Designing an antibody Fv against a Vibrio DUF3024 protein

The target is a DUF3024 domain-containing protein from Vibrio. The site spans one face of a helix, the neighbouring strands and a loop.

Target sequence: MISELEWRRITKRAEELCHYRNESVPVAQGKACFDFGETHVVFSKAVFSVDSMHCSHMYDVAKLIFYKDKREWRLFVRRLSTNNEQPEWKPHTSTPRSQDPIQLIELIEKDKEECIWV

Starting antibody Fv: VH: QVQLQQSGPRLVRPSQTLSLTCAISGDSISRGINAWSWIRQSPSRGLEWLGRTFVFIGGLDDYAVSVKSRITVNPDTSRNQFTLQLNSVTPEDTALYYCARKRFRSNGNYYPLGYWGQGTLVTVSS VL: QSALTQPASVSGSPGQSITISCTGTSSEVRNLNYASWYQQHPDKAPKVLLYEVSKRPSGVSSRFSGSKSGNTASLTISGLQAEDQADYHCSSVGSSGELVFGGGTKLTVL

Predicted structure:
């Protein structure tokens, strides 16, 4: 079970990621946001209409899943399908797992391989 | 169940700053995409949208032209709340103030102000 | 002056149908496809009845229906009941994405 204190750490780091990324990205190119549940965190890219009246598209780009039996977090990245509208998830190529979810959030933020926020 | 609970002073003197707080229970202000909004109501102007903020989504904050030079709406994620600050108030700012949430979802629908606070009657008077 | 015009009051008898209009009267109000309707009883916050012209949230009676023609959105209440006596507000979106409310309509059930 993930403690309340650890959840506060995770969500604060996710908030920082979204804040920093969104400082430099125009609304039309998509803004970062996140959601979370009992054992996961999902990062998404939200594209707003030009008049900002609604979100025209939202794409989940990365997710962290906690595996209780292994006591580890696993990082999945969305692979875009060319012929359907349901995303496929694949493990992150270079760093698919970590004991420290903050390390994985930092990887999502930096996106050195330019494969997450595309 | 999501609830919006308002707090703040009910009497403010002219030229001062009106500050109101809206606390969220039953959900985190940081999750998903929501416009956190303030609306006021008076007999002379009816319902008047004042502005909105998004948590961590810059460039989408927006304010009504009538108050744009005097208003700030800010989230406070550590306390799961958001605030209204309206500077340099006059008796014309006397109104019933509401906070509200407008939801955004990936299905592209335009959702209304679905959750409202209980309202705070603010009188601006000497 | 509101950019959305509603009649100040309407009245009807129990069992009747009534319609409240909401007309965009300025270039600032561009898209009634996003029209919404709120019901407000005395001393209470507004409650959503309709959004995107005619969509009802869960829990709203099918007696409330909406339509639009040209620059006018309409709320129709069928089978009028005493508890329908309230203020009704339309809203839509201004040219810059700002939310705009009509002046409101007081419905009296006779």
């Amino acid at each position: 079970m993930i403690s309340e204190l650890e959840w506060r750490r995770i969500t604060k780091r996710a908030e920082e990621l979204c804040h920093y990324r969104n400082e430099s990205v125009p609304v039309a190119q998509g803004k970062a946001c996140f959601d979370f549940g009992e054992t996961h965190v999902v990062f998404s890219k939200a594209v707003f209409s030009v008049d900002s009246m609604h979100c025209s598209h939202m794409y989940d780009v990365a997710k962290l899943i906690f595996y209780k039996d292994k006591r580890e977090w696993r990082l999945f990245v969305r692979r875009l399908s060319t012929n359907n509208e349901q995303p496929e998830w694949k493990p992150h190529t270079s760093t698919p797992r970590s004991q420290d979810p903050i390390q994985l959030i930092e990887l999502i933020e930096k996106d050195k391989e330019e494969c997450i926020w595309v | 169940q999501v609830q919006l609970q308002q707090s703040g002073p009910r009497l403010v003197r002219p030229s001062q700053t009106l500050s109101l707080t809206c606390a969220i229970s039953g959900d985190s202000i940081s999750r998903g995409i929501n416009a956190w909004s303030w609306i006021r109501q008076s007999p002379s102007r009816g319902l008047e949208w004042l502005g909105r903020t998004f948590v961590f989504i810059g460039g989408l904050d927006d304010y009504a032209v009538s108050v744009k030079s005097r208003i700030t709406v800010n989230p406070d994620t550590s306390r799961n709340q958001f605030t209204l600050q309206l500077n340099s108030v006059t008796p014309e700012d006397t109104a019933l103030y509401y906070c509200a949430r407008k939801r955004f979802r990936s299905n592209g629908n335009y959702y209304p102000l679905g959750y409202w606070g209980q309202g705070t009657l603010v009188t601006v008077s000497s | 002056q509101s950019a959305l015009t509603q009649p100040a009051s309407v009245s009807g008898s129990p069992g009747q149908s009534i319609t409240i209009s909401c007309t965009g009267t300025s270039s600032e109000v561009r898209n009634l496809n996003y029209a919404s309707w709120y019901q407000q009883h005395p001393d209470k916050a507004p409650k959503v009845l309709l959004y995107e012209v005619s969509k009802r949230p869960s829990g709203v009676s099918s007696r409330f229906s909406g339509s639009k023609s040209g620059n006018t959105a309409s709320l129709t209440i069928s089978g009028l009941q005493a508890e329908d006596q309230a203020d009704y507000h339309c809203s839509s979106v201004g040219s810059s994405g700002e939310l705009v409310f009509g002046g409101g309509t007081k419905l009296t059930v006779l």

Binder residues are marked heavy or light, and numbering runs sequentially along each chain. At the start, CDR-H1 lies along the strand around target Phe34, CDR-H2 reaches from target Phe48 to the helix around target His19, and CDR-H3 and CDR-L3 meet the loop around target Met53. All structures and binding effects described here are predicted by a model, and none comes from experiment.

1. Q: Heavy Ile57 rests against target Lys31 and Phe48, and heavy Phe104 against target Phe48, His54 and Cys55. What does heavy Ile57Pro + Phe104Glu do to the starting design?
A: It is predicted to weaken binding greatly, so the start remains the running best. No reliable bound structure emerges. Glutamate may put a charge in a largely nonpolar patch, and proline may constrain CDR-H2, but their effects cannot be separated.

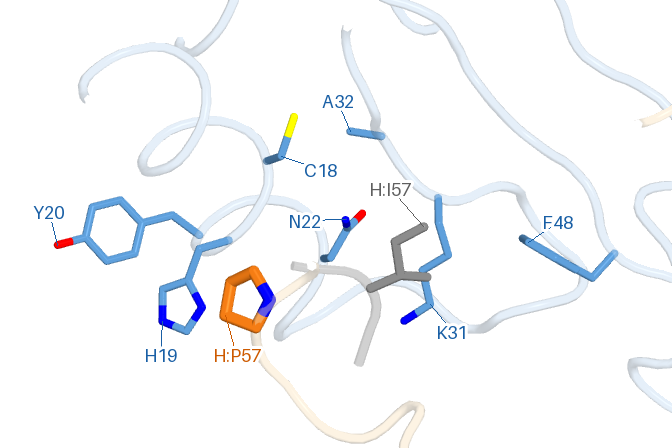
Heavy Ile57Pro overlaid on the earlier design's pose near target Lys31 and Phe48, with the old side chain gray, the new one orange and target residues blue. These views use one predicted model apiece and draw its polar contacts as dashes; some don't hold up in repeat predictions, and the text doesn't count them.

2. Q: Heavy Ile33 in CDR-H1 touches target Cys33, Phe48 and Met58, while heavy Ser106 in CDR-H3 touches target Met58. How does heavy Ile33Val + Ser106Arg fare?
A: Predicted affinity rises, and both replacements are kept. Valine retains the same partners. Arginine still meets target Met58 and adds a salt bridge to target Asp60, while heavy Phe104 picks up target Met53. The charge pair is a plausible cause, though neither replacement is tested alone.

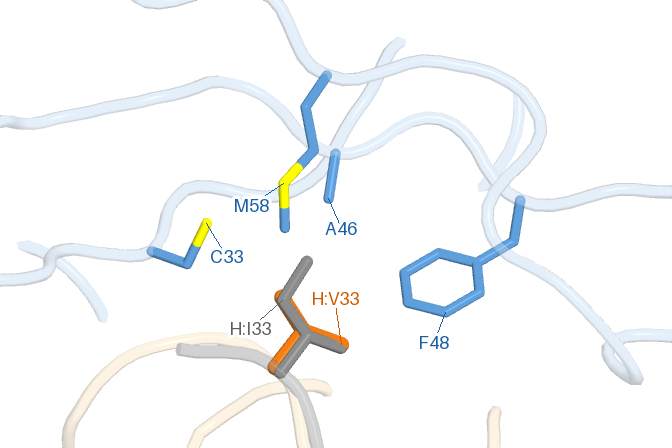
Heavy Ile33Val beside target Cys33, Phe48 and Met58.

3. Q: Heavy Lys102 in CDR-H3 hydrogen-bonds to the backbone of target Met53, and light Tyr34 in CDR-L1 grazes target His54. What follows from heavy Lys102Gly + light Tyr34Leu?
A: The variant is a far poorer predicted binder and is dropped. Its placement is too uncertain to assign contacts. Glycine cannot supply lysine's side-chain hydrogen bond, and leucine lacks tyrosine's ring and hydroxyl, so either could loosen the hold on the target loop.

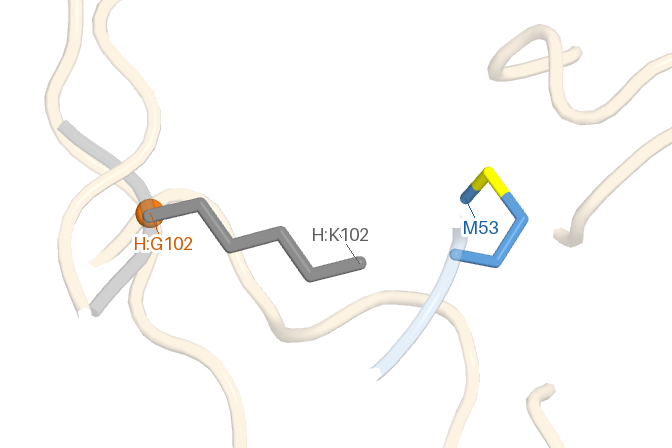
Heavy Lys102Gly overlaid on the earlier design's pose, with target Met53.

4. Q: In CDR-H2, heavy Arg52 hydrogen-bonds to the backbone of target Ser52, and heavy Phe54 leans on target Phe48. What is the effect of heavy Arg52Ser + Phe54Leu?
A: Predicted affinity falls, and the running best stands. The model settles on no dependable arrangement. Serine is probably too short to reach where arginine does, but this trial alone cannot say which replacement is responsible.

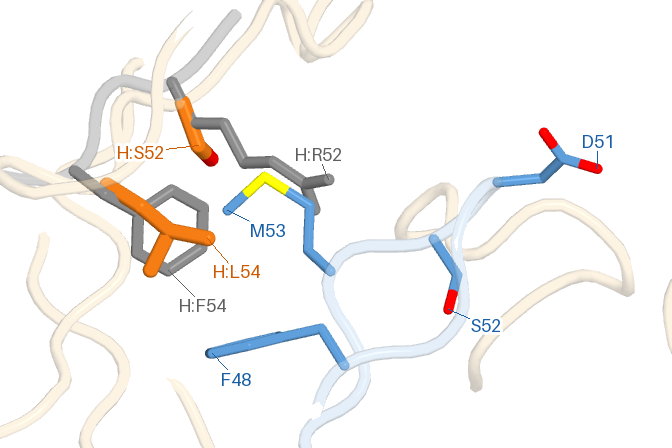
Heavy Arg52Ser + Phe54Leu with target Phe48, Asp51, Ser52 and Met53.

5. Q: Heavy Gly58 in CDR-H2 only brushes target Val27 and Lys31, while heavy Phe104 contacts target Phe48, Met53, His54 and Cys55. How does heavy Gly58Phe + Phe104Tyr compare?
A: It is a better predicted binder and becomes the running best. Heavy Phe58 lies against target His19, Asn22 and Glu23. Heavy Tyr104 keeps target His54 and Cys55, and light Tyr34 gains a hydrogen bond to target His54. Covering more of the helix with a ring may help, although the tyrosine could also contribute.

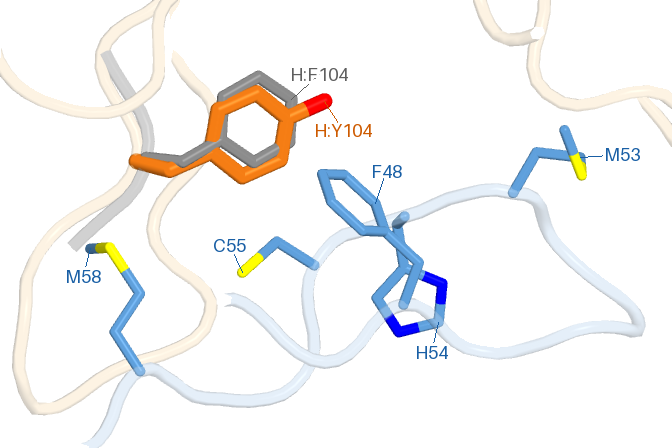
Heavy Phe104Tyr among target Phe48, Met53, His54 and Cys55.

6. Q: Heavy Gly32 in CDR-H1 shares a backbone-to-backbone hydrogen bond with target Phe34, whereas heavy Tyr111 in CDR-H3 has no lasting target contact. What happens with heavy Gly32Leu + Tyr111Trp?
A: Predicted affinity falls steeply, and neither replacement is kept. The bound geometry is unresolved. A side chain at heavy position 32 might obstruct the close approach of the backbones, or the larger tryptophan might disturb CDR-H3.

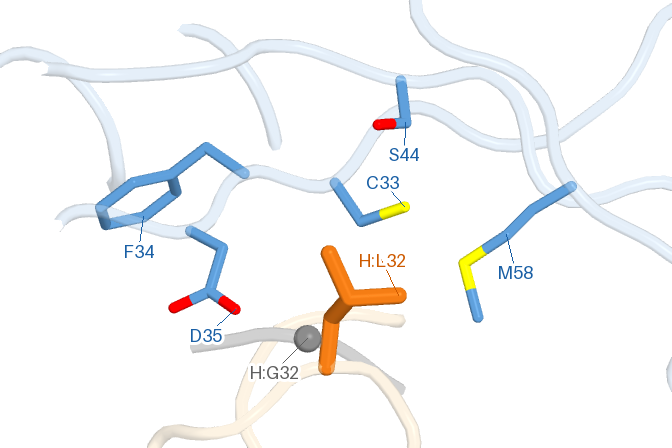
Heavy Gly32Leu near target Cys33, Phe34 and Asp35.

7. Q: Heavy Tyr104 sits against target His54 and Cys55. What does heavy Tyr104Ile do?
A: It is predicted to weaken binding sharply, so tyrosine stays. Isoleucine keeps only target Cys55, and heavy Arg103 loses a salt bridge to target Asp35. Being hydrophobic seems insufficient here: a flat ring probably fits the target loop better than a short, branched side chain.

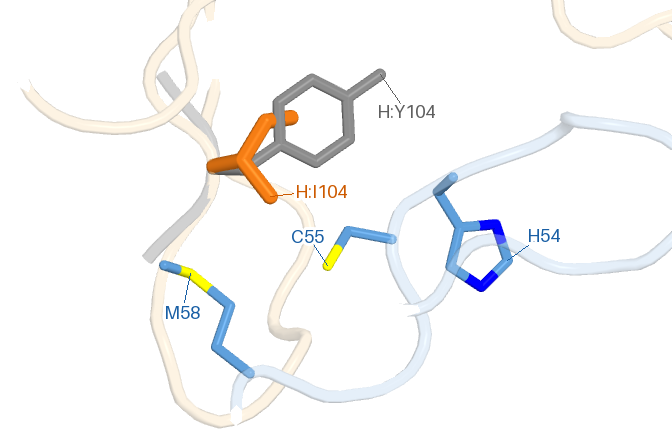
Heavy Tyr104Ile with target His54, Cys55 and Met58.

8. Q: In the running best, heavy Phe54 makes only glancing contact with target Phe48. How does heavy Phe54Leu fare alone?
A: It is predicted to strengthen binding and is carried forward. Leucine settles against target Phe48, perhaps because it fits more easily than a rigid ring. Heavy Phe58 gains a backbone hydrogen bond to target Lys31, heavy Thr77 in the framework hydrogen-bonds to target Glu15, and heavy Tyr110 meets target His54. The heavy Arg103 salt bridge disappears here too, so its loss is unlikely to explain trial 7 by itself. Heavy Arg52Ser now looks the likelier cause in trial 4, though the background differs.

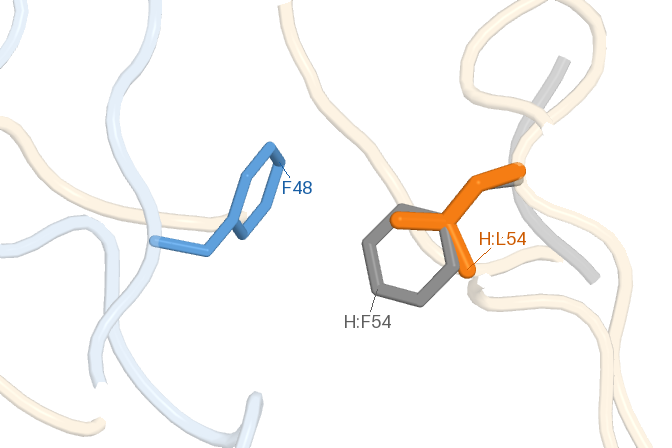
Heavy Phe54Leu next to target Phe48.

9. Q: Heavy Arg52 now skims target Ser52 and Met53, while heavy Arg106 touches target Met58 and pairs with target Asp60. What comes of heavy Arg52Val + Arg106Tyr?
A: This is a much poorer predicted binder, and both arginines stay. There is no trustworthy structure to inspect. Tyrosine cannot form the salt bridge, and valine has little reach toward the target loop, so either may be costly.

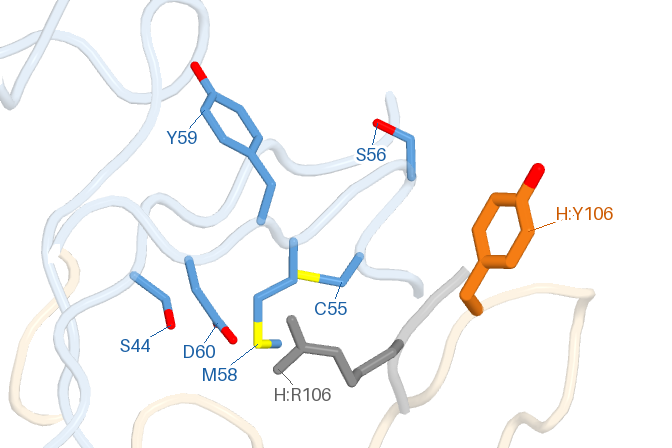
Heavy Arg106Tyr overlaid on the earlier design's pose, near target Met58 and Asp60.

10. Q: The backbone of heavy Gly108 in CDR-H3 hydrogen-bonds to that of target Cys55. What is the effect of heavy Gly108Gln?
A: Predicted affinity falls, and glycine is retained. Glutamine only grazes target Cys55. Heavy Ser28 loses contact with target Phe36 and heavy Phe58 loses its bond to target Lys31, although heavy Arg103 regains its salt bridge to target Asp35. Glycine may permit a loop shape that glutamine disfavors.

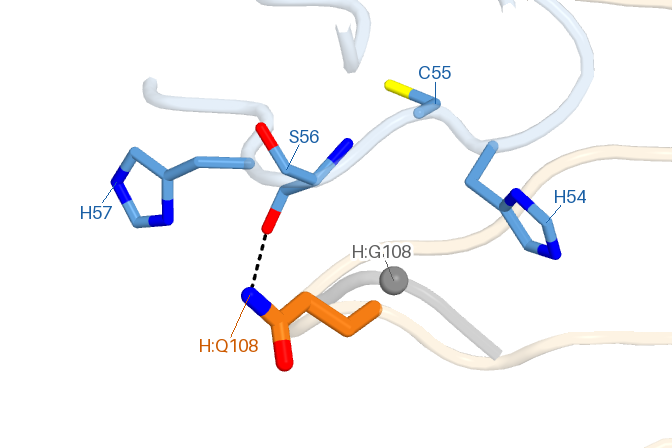
Heavy Gly108Gln beside target His54, Cys55, Ser56 and His57.

11. Q: Heavy Arg52 lightly touches target Ser52 and Met53, and heavy Lys102 lies against target Met53 while hydrogen-bonding to its backbone. How does heavy Arg52Ser + Lys102Val compare?
A: The pair is predicted to weaken binding greatly and is discarded. The model cannot place the variant with confidence. As in trial 3, losing lysine's reach and amino group may matter, but again another replacement accompanies it.

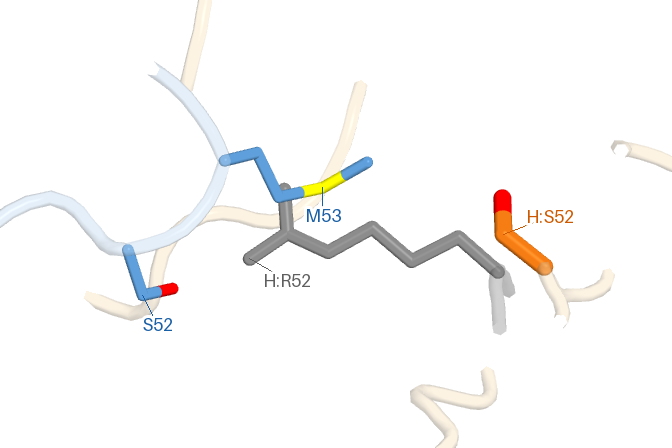
Heavy Arg52Ser with target Ser52 and Met53.

12. Q: Heavy Phe58 covers target His19, Asn22 and Glu23, and its backbone hydrogen-bonds to target Lys31. What does heavy Phe58Gly do?
A: Predicted affinity falls a long way, so phenylalanine stays. Glycine leaves only a faint contact with target Lys31. This single replacement shows that heavy Phe58 matters in the model, most likely through its ring lying on the helix.

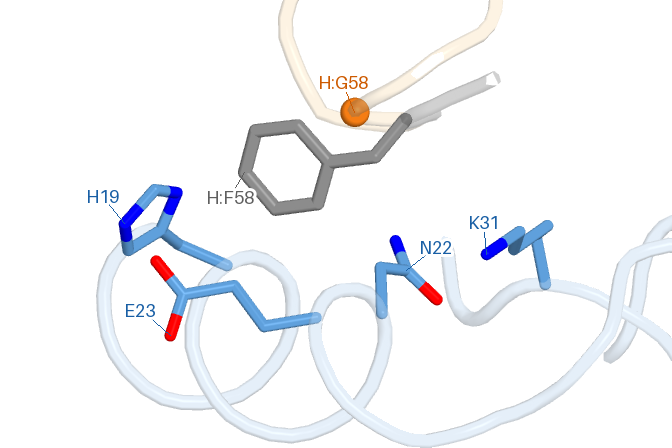
Heavy Phe58Gly with target His19, Asn22, Glu23 and Lys31.

13. Q: Heavy Ile57 presses against target Lys31 and Phe48, and heavy Arg105 in CDR-H3 just reaches target Cys55. What follows from heavy Ile57Gly + Arg105Gln?
A: The variant is a better predicted binder and takes over as the running best. The glycine backbone hydrogen-bonds to target Lys31, while glutamine brushes target Cys55 and Met58. Heavy Tyr104 gains contact with target Ser52 and light Tyr34 with target Asp51, but heavy Tyr110 leaves target His54. A more flexible CDR-H2 may seat better, which would fit the proline in trial 1, though the credit cannot be divided.

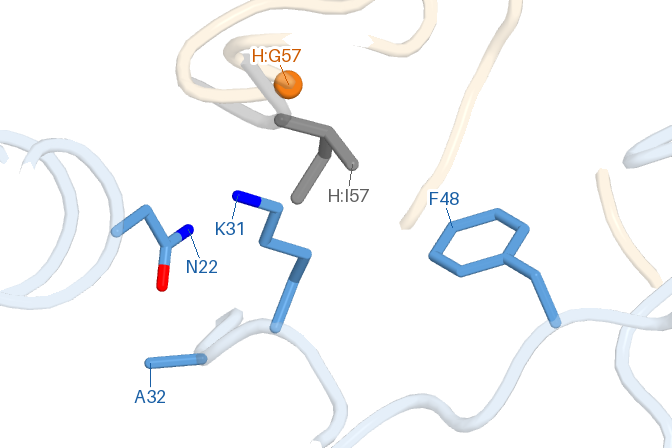
Heavy Ile57Gly near target Asn22, Lys31, Ala32 and Phe48.

14. Q: Heavy Phe58 still engages target His19, Asn22, Glu23 and Lys31, while heavy Gly108 now only skims target His54 and Cys55. How does heavy Phe58Leu + Gly108Leu fare?
A: It is a far poorer predicted binder and is set aside. Heavy Leu58 finds no stable contact, while heavy Leu108 meets target Ser56 and His57. Heavy Leu60 and Tyr110 gain contacts, but heavy Phe56 leaves target His19, and heavy Gly57 and Lys102 lose their hydrogen bonds. The new contacts apparently cannot offset these losses.

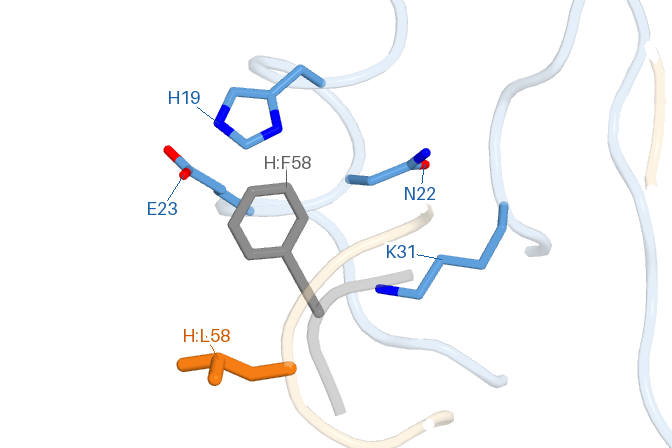
Heavy Phe58Leu with target His19, Asn22, Glu23 and Lys31.

15. Q: With heavy Phe58 on the target helix and heavy Gly108 at the edge of target His54 and Cys55, what does heavy Phe58Asn + Gly108Asn do?
A: It is predicted to weaken binding severely, leaving the running best unchanged. Heavy Asn58 hydrogen-bonds to the backbone of target Asn22, and heavy Asn108 has no consistent partner. Heavy Phe56 trades target Glu15, Cys18 and His19 for target Lys31 and Phe48. A small polar group seems a poor substitute for the ring, though heavy Asn108 may share the blame.

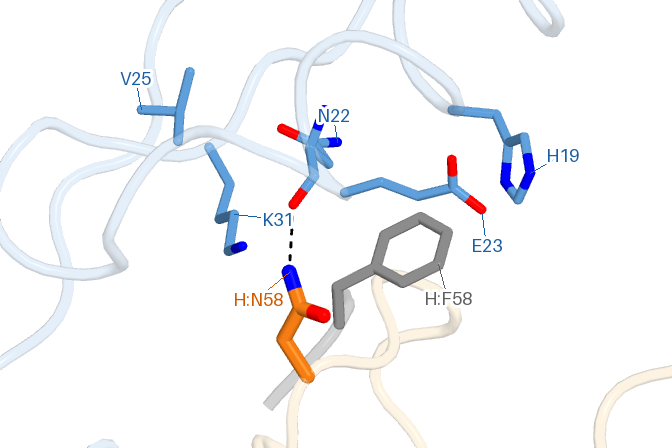
Heavy Phe58Asn near target His19, Asn22, Glu23 and Val25.

16. Q: Heavy Tyr104 contacts target Phe48 and Ser52 through Cys55, hydrogen-bonding to the backbone of target Ser52. Heavy Asn109 in CDR-H3 grazes target His54. What happens with heavy Tyr104Val + Asn109Gln?
A: Predicted affinity falls sharply, and the pair is rejected. No convincing complex is modelled. Valine probably cannot span the surface that tyrosine covers, echoing isoleucine in trial 7, although an effect of the glutamine cannot be excluded.

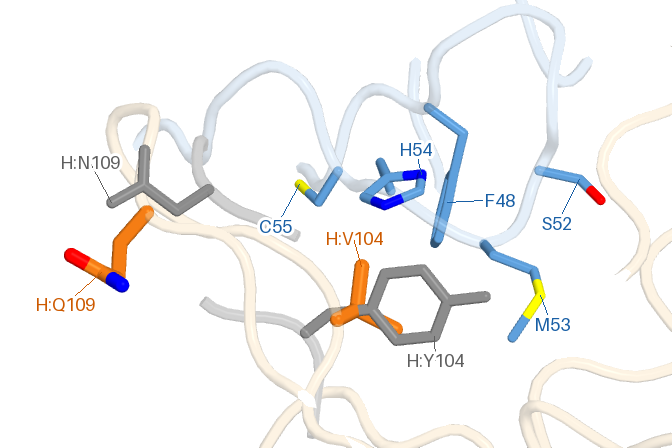
Heavy Tyr104Val + Asn109Gln with target Phe48, Ser52, Met53, His54 and Cys55.

The overall best is the design from trial 13, a far better predicted binder than the start, with a confidently modelled interface. It carries heavy Ile33Val + Phe54Leu + Ile57Gly + Gly58Phe + Phe104Tyr + Arg105Gln + Ser106Arg and an unchanged light chain.

Final sequence: VH: QVQLQQSGPRLVRPSQTLSLTCAISGDSISRGVNAWSWIRQSPSRGLEWLGRTLVFGFGLDDYAVSVKSRITVNPDTSRNQFTLQLNSVTPEDTALYYCARKRYQRNGNYYPLGYWGQGTLVTVSS VL: QSALTQPASVSGSPGQSITISCTGTSSEVRNLNYASWYQQHPDKAPKVLLYEVSKRPSGVSSRFSGSKSGNTASLTISGLQAEDQADYHCSSVGSSGELVFGGGTKLTVL

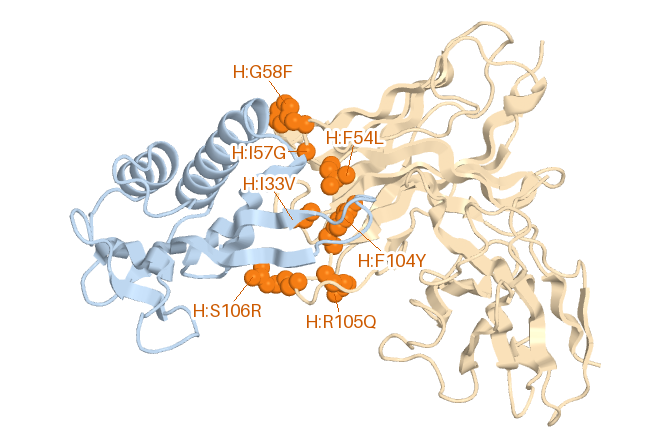
The whole final complex, with the target pale blue, the binder pale orange and side chains that differ from the start as orange spheres.

For this target, the predictions most clearly favor aromatic rings at heavy 58, against the helix, and heavy 104, against the loop. Around target Phe48 they favor aliphatic side chains, with leucine at heavy 54 directly supported and heavy Val33 and Leu60 alongside. Heavy Phe56 adds to the helix contact, heavy Ser30 and Arg31 meet the acidic target Glu15 and Asp35, and heavy Tyr110, light Tyr34 and light Val93 gather around target Met53. Less certainly, because the evidence comes from paired replacements, they favor arginine at heavy 106 opposite target Asp60, long basic side chains at heavy 52 and 102, and glycine at heavy 32 and 57, where the backbone makes the hydrogen bonds.

The predictions argue against replacing the rings at heavy 58 and 104 with smaller or nonaromatic side chains, and against adding a side chain at heavy Gly108. They also suggest caution about shortening heavy Arg52 or Lys102, enlarging heavy Gly32, or placing proline at heavy 57.